The target is an XRE family transcriptional regulator from Hymenobacter.

Target sequence: MALPDFSFAALDLRFLVEVDRLLKAGAVASYRDLAEMLGIHPNTFAQIEVGKYHCNAKMLYMLRSFFPDEADVDWVLYGEAFTGRPEPTTAPKRERGRRPIEH

Starting minibinder sequence: SEELERFFREGEEVLREATEAAAKNPGLREEMTRKSRSFRGLYRVLKEMRDSESPEVRAELERLRKLAEKFMEKIRAWLEKVRKAQ

This is the structural model for those sequences.
Amino acid sequence: MALPDFSFAALDLRFLVEVDRLLKAGAVASYRDLAEMLGIHPNTFAQIEVGKYHCNAKMLYMLRSFFPDEADVDWVLYGEAFTGRPEPTTAPKRERGRRPIEH
Amino acid sequence: SEELERFFREGEEVLREATEAAAKNPGLREEMTRKSRSFRGLYRVLKEMRDSESPEVRAELERLRKLAEKFMEKIRAWLEKVRKAQ
């Protein structure tokens, strides 16, 4: 049995999908708020999308720490092979941002 | 520190008030959960970090406390709107 090859592109795509899912579920109000919680610049999500930066261990540690019941960090790290959740094919759209739920 | 202890006192009060508001108006329970989710996450992490002597952890604690205070103010604003609507 061959182990799947590690891919920063796949890791980053799963991270971006999971972040978007948390925002759409209302766990956090905006990408800006999440960036502040993670201690990163809001532009970092765009940099990850285009491959200029990569998801890292601190981001995942903090994401799981803040949202232990909501964030599927196991899927972000290990992908479909270990969790059964399908690999994503495209990054989520962020063009208009989500308005805060329940202002 | 004095600021940190004040933060936890105020945080407990805000969370209690939010829970009471949702109990008095069950239709607000989902909204309360969404409005408080980020604060509850920050609050949990801050409680785990509060006694660390590590300078690196202490610096992160201070940053996260200030951020959590911003979210606490948002919850207070929401509670005021709920109170006025009653």

All structures here, and the binding outcomes drawn from them, are computed rather than measured.

For binding to the target, the binder replacements Arg44→Pro + Lys74→Arg are predicted to be very harmful. In the starting design, Arg44 on helix 2 hydrogen-bonds to the backbone of target Phe66 and rests against target Pro68, while Lys74 on helix 3 forms a salt bridge with target Asp33. The variant cannot be placed reliably on the target. Proline is the likelier cause, since it cannot donate that hydrogen bond and tends to break helices, whereas arginine preserves the charge at position 74.

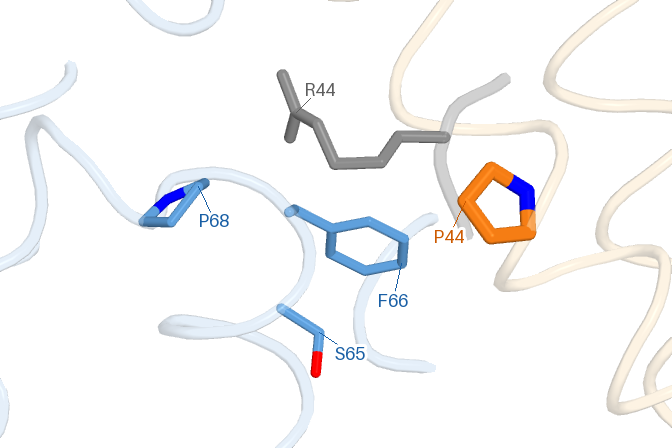
Arg44→Pro, overlaid on the earlier design's pose, with the old side chain in gray, the new one in orange and target Ser65, Phe66 and Pro68 in blue. In every panel, a dashed line is a polar contact in that particular model; the text follows the consensus of the predictions, so the two can differ.

The predicted effect of Arg44→Lys + Leu67→Met on binding is strongly unfavorable. Binder Leu67, on helix 3, originally lies against target Glu36 and Met37. Both replacements are conservative, yet no dependable binding mode emerges. Lysine may not reproduce the backbone hydrogen bond of arginine's guanidinium group, or the longer methionine may fit poorly; the two effects cannot be separated.

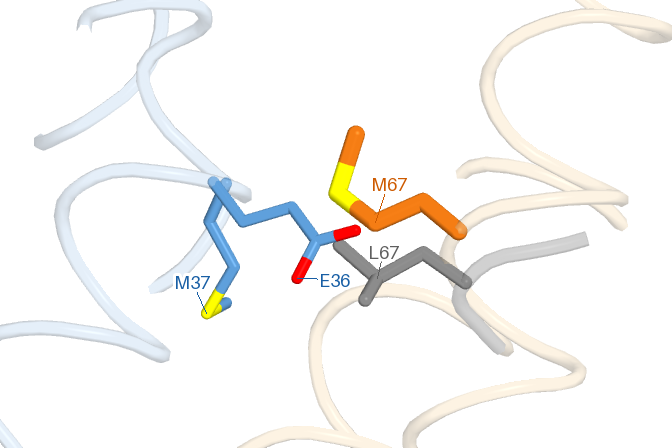
Leu67→Met, shown with target Glu36 and Met37.

With Arg44→Tyr + Lys70→Pro in place, the binder is predicted to fall far short of the starting design. Binder Lys70 only grazes target Glu36, but a proline there probably distorts helix 3. Tyrosine, meanwhile, puts a rigid ring where a flexible arginine reached the target backbone. Either could explain why the modelled complex becomes uncertain.

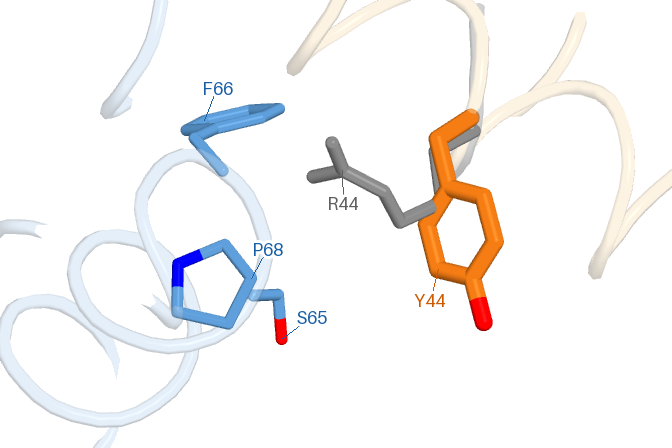
Arg44→Tyr, overlaid on the earlier design's pose, with target Ser65, Phe66 and Pro68.

If Ser38→His + Lys74→His is introduced, the binder is expected to bind much worse. Ser38, on binder helix 2, hydrogen-bonds to the backbone of target Ala27 and contacts target Met37. The variant has no trustworthy docked position. An imidazole ring may be too bulky at position 38, and a mostly neutral histidine at position 74 is likely a poor partner for target Asp33.

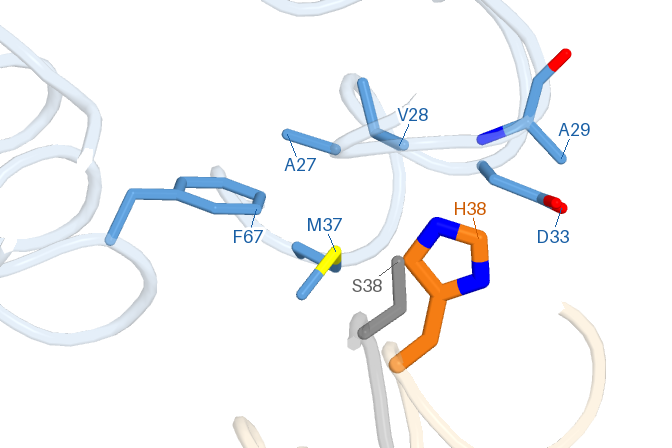
Ser38→His, shown with target Ala27, Val28, Ala29, Asp33, Met37 and Phe67.

Lys35→Val + Phe71→Leu yields a binder predicted to grip the target far less firmly than the starting design. Lys35 on helix 2 has no persistent target contact, whereas Phe71 on helix 3 covers target Asp33 and Met37. The variant's placement is too uncertain to show new contacts. Loss of the aromatic surface is a plausible cause, although valine's low helix propensity may contribute.

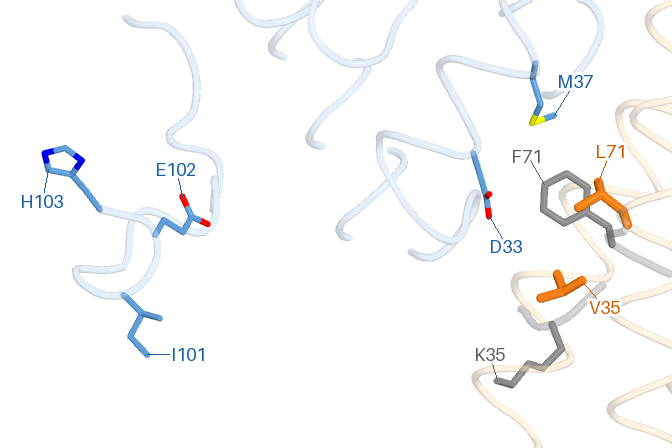
Lys35→Val + Phe71→Leu, shown with target Asp33, Met37, Ile101, Glu102 and His103.

Relative to the starting design, Leu64→His + Leu67→Pro greatly weakens the predicted association. Both leucines lie on binder helix 3, with Leu64 against target Phe66 and Leu67 against target Glu36 and Met37. No convincing complex is obtained, probably because the pair removes two hydrophobic contacts and puts a proline in the helix that presents them.

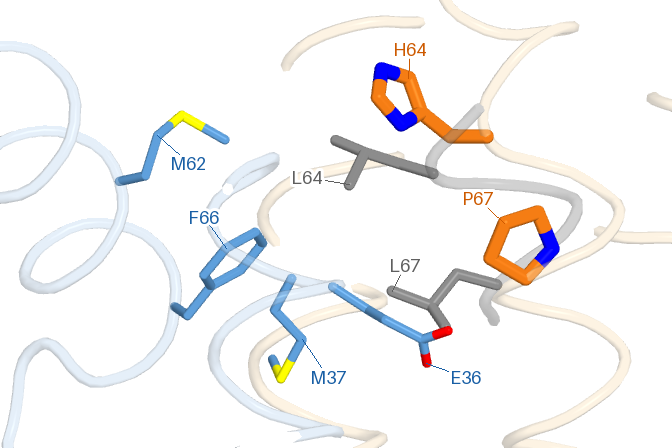
Leu64→His + Leu67→Pro, overlaid on the earlier design's pose, with target Glu36, Met37, Met62 and Phe66.

For binding, Lys35→Glu + Lys81→Asp is computed to be harmful. Neither lysine contacts the target consistently, nor does the new Asp81 on helix 3, but Glu35 brings a negative charge close to target Asp33. Binder Arg37 also loses its packing against target Phe67 and Glu70 and its salt bridge to the latter, and instead hydrogen-bonds to the backbone of target Ala25. Repulsion at the edge of the interface may therefore disturb neighboring contacts.

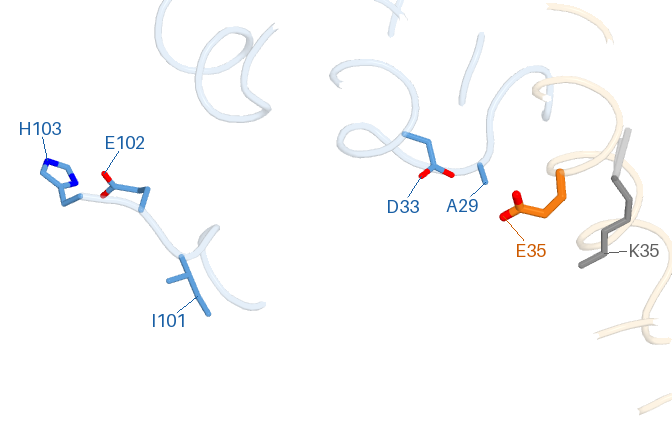
Lys35→Glu, shown with target Ala29, Asp33, Ile101, Glu102 and His103.

The modelled effect of Leu67→Phe + Phe71→Leu on binding is unfavorable. Phe67 keeps the contacts with target Glu36 and Met37 and adds Asp33, but Leu71 leaves Met37 and only brushes Asp33. Binder Leu64 gains contact with target Met37 as binder Leu42 loses it, and binder Arg37 stops packing against target Phe67 and Glu70. Moving the ring one helical turn seems to rearrange the packing without making up for what is lost.

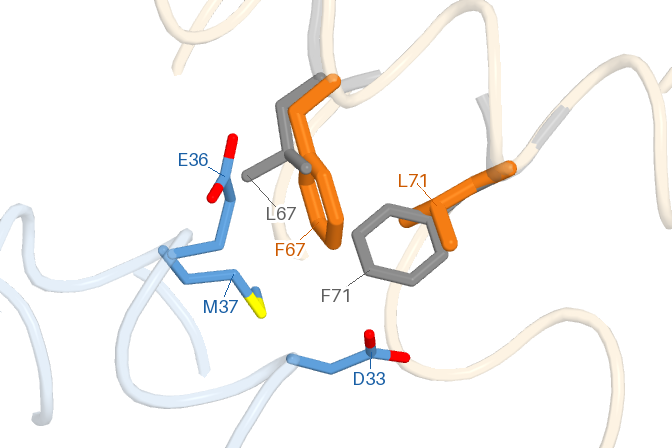
Leu67→Phe + Phe71→Leu, shown with target Asp33, Glu36 and Met37.

With Arg37→Lys + Leu67→Val in place, the binder is predicted to outperform the starting design by a wide margin. Lys37 on helix 2 keeps arginine's contacts with target Ala27, Phe67 and Glu70, including the salt bridge, and Val67 still meets target Glu36 and Met37. The unchanged partners do not explain the gain. Smaller side chains may let the helices sit more comfortably, but neither replacement can be credited alone. Both are carried forward in what is now the best design so far.

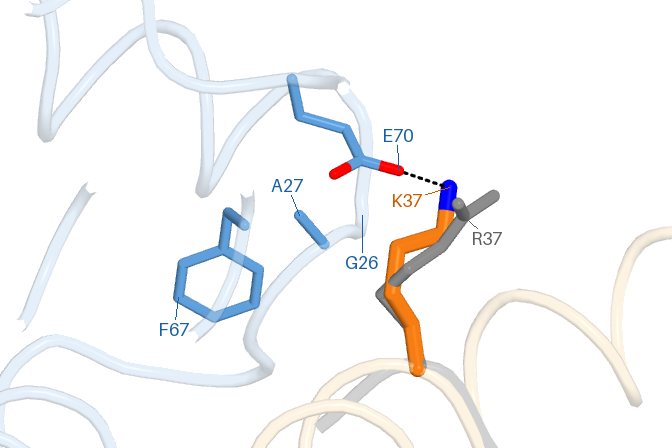
Arg37→Lys, shown with target Gly26, Ala27, Phe67 and Glu70.

If Arg29→Ile + Val45→Ala is added to that design, the binder is expected to bind about equally well. Both positions are on helix 2, where residue 29 has no lasting target contact before or after. Ala45 gives up valine's contact with target Ser65 but still touches Phe66, which suggests that a small nonpolar residue suffices here. Neither replacement is retained.

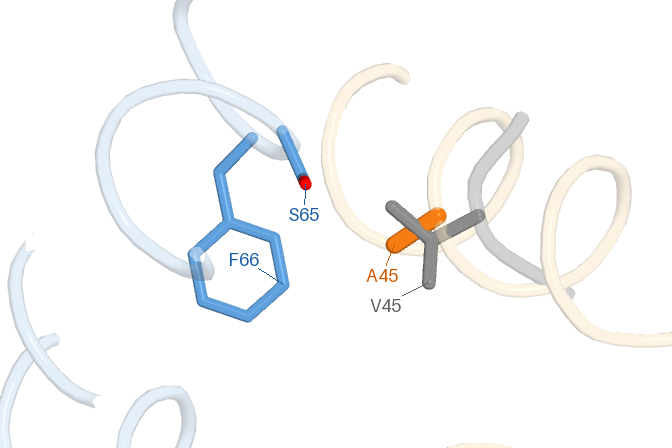
Val45→Ala, shown with target Ser65 and Phe66.

Ser38→Ala + Lys74→Arg yields a binder predicted to grip more firmly than the best design so far. Ala38 hydrogen-bonds through its own backbone to that of target Ala27, and now packs against target Val28 and Phe67 as well as Met37. Arg74 preserves the salt bridge to target Asp33. The gain comes although binder Arg44 loses its hydrogen bond to target Phe66 and binder Val67 loses contact with target Met37. A methyl group plausibly suits the hydrophobic surroundings of position 38 better than a hydroxyl-bearing side chain, though Arg74 may also contribute. Both replacements are carried forward.

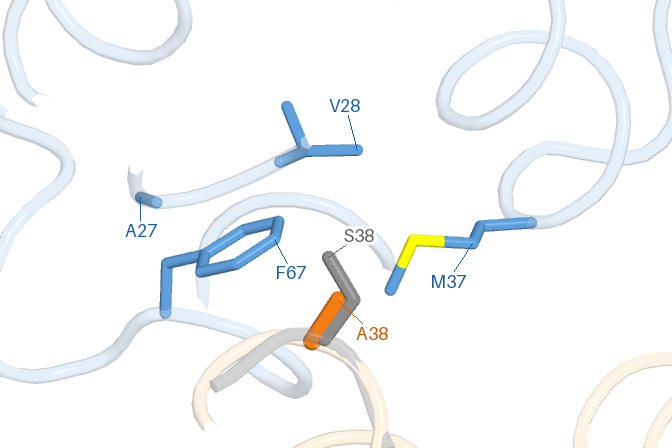
Ser38→Ala, shown with target Ala27, Val28, Met37 and Phe67.

Relative to this new best design, Gly11→Ala + Phe39→Ala leaves the predicted association essentially unchanged. Neither position 11 on helix 1 nor position 39 on helix 2 engages the target steadily in either design, which may be why even the removal of a large ring is tolerated. The pair is not kept.

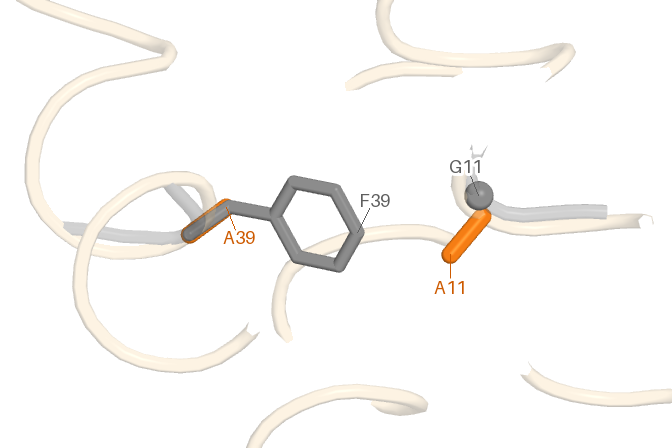
Gly11→Ala + Phe39→Ala, with no target residue near enough to be drawn.

For binding, Gly11→Ala + Thr33→Arg is predicted to be inconsequential. Position 11 again stays clear of the target, and the longer, charged Arg33 on binder helix 2 finds no regular partner there, just as threonine finds none. The best design so far stands.

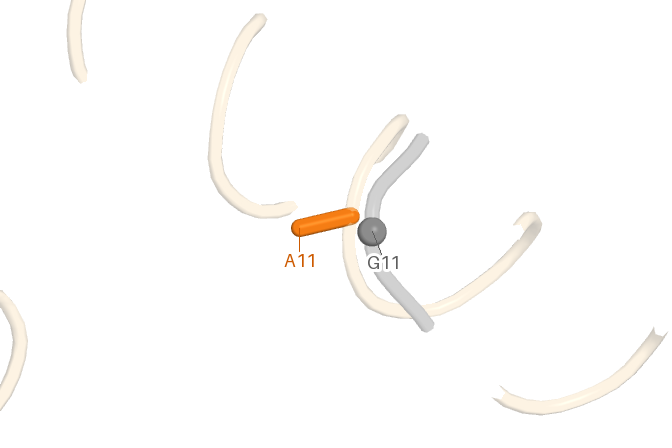
Gly11→Ala, with no target residue near enough to be drawn.

The computed effect of Arg40→Gln + Leu42→Met on binding is roughly neutral. On helix 2, position 40 makes no sustained target contact with either residue, while Met42 takes over leucine's packing against target Met37 and Phe66. Binder Arg44 regains its hydrogen bond to the backbone of target Phe66 without evident net benefit. Either hydrophobic side chain appears to serve at position 42, and the variant is not adopted.

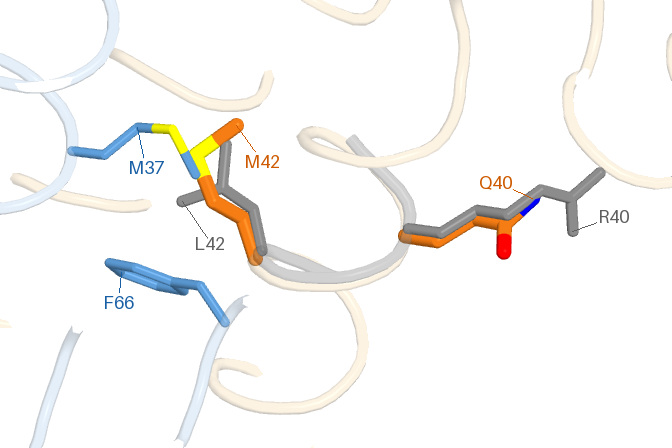
Arg40→Gln + Leu42→Met, shown with target Met37 and Phe66.

With Arg50→Lys + Arg76→Glu in place, the binder is predicted to underperform the best design so far severely. Neither Arg50 on helix 2 nor Arg76 on helix 3 has a stable target contact, yet the variant cannot be docked with confidence. The contacts offer no explanation. The charge reversal at position 76 might affect the binder's own fold or its overall electrostatics.

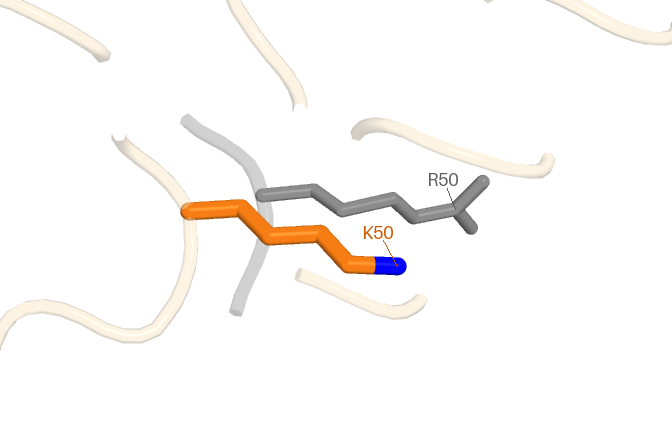
Arg50→Lys, overlaid on the earlier design's pose, with no target residue near enough to be drawn.

If Lys37→Arg + Ala38→Met is introduced, the binder is expected to bind much worse. Arg37 touches target Ala27 and hydrogen-bonds to the backbone of target Ala25, but lacks lysine's contacts with target Phe67 and Glu70. Met38 keeps target Val28 and Met37 and extends to Ala29 and Asp33, losing Phe67 and the backbone hydrogen bond with Ala27. Binder Arg44 switches its hydrogen bond from the backbone of target Ser65 to that of Phe66. Because Arg37 does reach target Glu70 in the starting design, the bulk of methionine may be what displaces this segment.

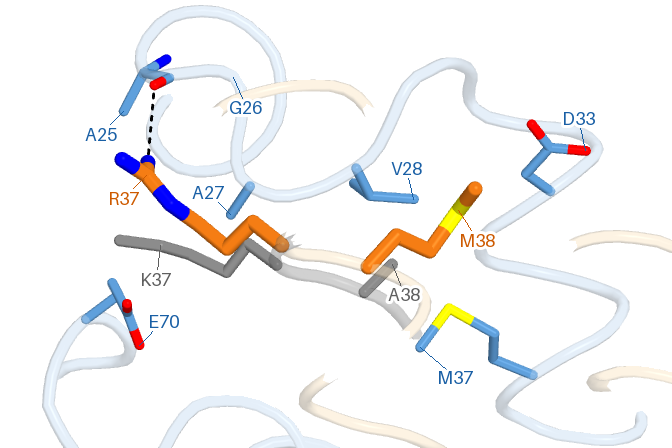
Lys37→Arg + Ala38→Met, shown with target Ala25, Gly26, Ala27, Val28, Asp33, Met37 and Glu70.

Arg63→Gln + Arg74→Gln yields a binder predicted to hold the target far less firmly than the best design so far. On helix 3, Arg63 hydrogen-bonds to the backbone of target Glu36 and Met37, near the end of a target helix, and Arg74 pairs with target Asp33. The variant has no well-defined bound position. Glutamine is shorter and uncharged, so it cannot form the salt bridge and may not reach the backbone; either loss could be responsible.

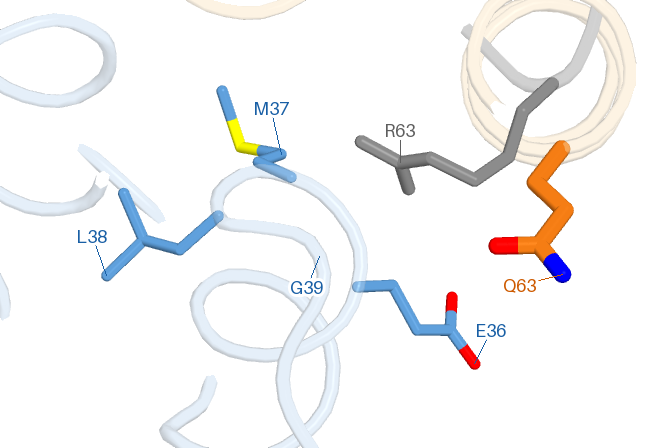
Arg63→Gln, shown with target Glu36, Met37, Leu38 and Gly39.

The best design overall carries Arg37→Lys + Ser38→Ala + Leu67→Val + Lys74→Arg. It is predicted to bind far better than the starting design, and its interface is modelled with confidence.

Final sequence: SEELERFFREGEEVLREATEAAAKNPGLREEMTRKSKAFRGLYRVLKEMRDSESPEVRAELERLRKVAEKFMERIRAWLEKVRKAQ

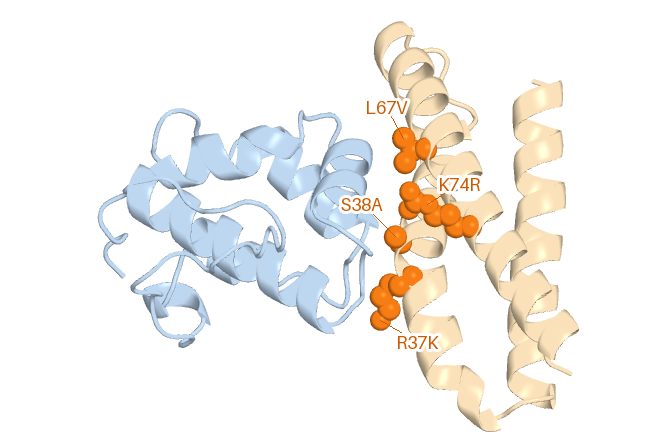
The whole final complex, with the target in pale blue, the binder in pale orange and the side chains that differ from the start as orange spheres.

The predictions favor a binder whose helices 2 and 3 cover the hydrophobic surface around target Met37, Phe66 and Phe67. On helix 2, the preferred combination is lysine at position 37, paired with target Glu70, and a small nonpolar residue at 38, close enough for a backbone hydrogen bond with target Ala27. Position 42 accepts leucine or methionine, and 45 accepts valine or alanine. Arginine is favored at 44, where it bonds to the target backbone at Ser65 or Phe66.

On helix 3, the predictions favor Leu64 against target Phe66, a compact valine at 67 and an aromatic Phe71 over target Asp33 and Met37. Charged binder residues complete the final interface: Arg63 bonds to the target backbone, and Glu60, Lys70 and Arg74 form salt bridges with target Lys58, Glu36 and Asp33, respectively.

The predictions disfavor proline in either contact helix, bulky residues at 38, leucine at 71, a negative charge near target Asp33, and loss of the positive charges at 63 and 74. Changes away from the interface, as at binder positions 50 and 76, are not automatically safe. Because every variant carries two replacements, these preferences for individual positions remain inferences.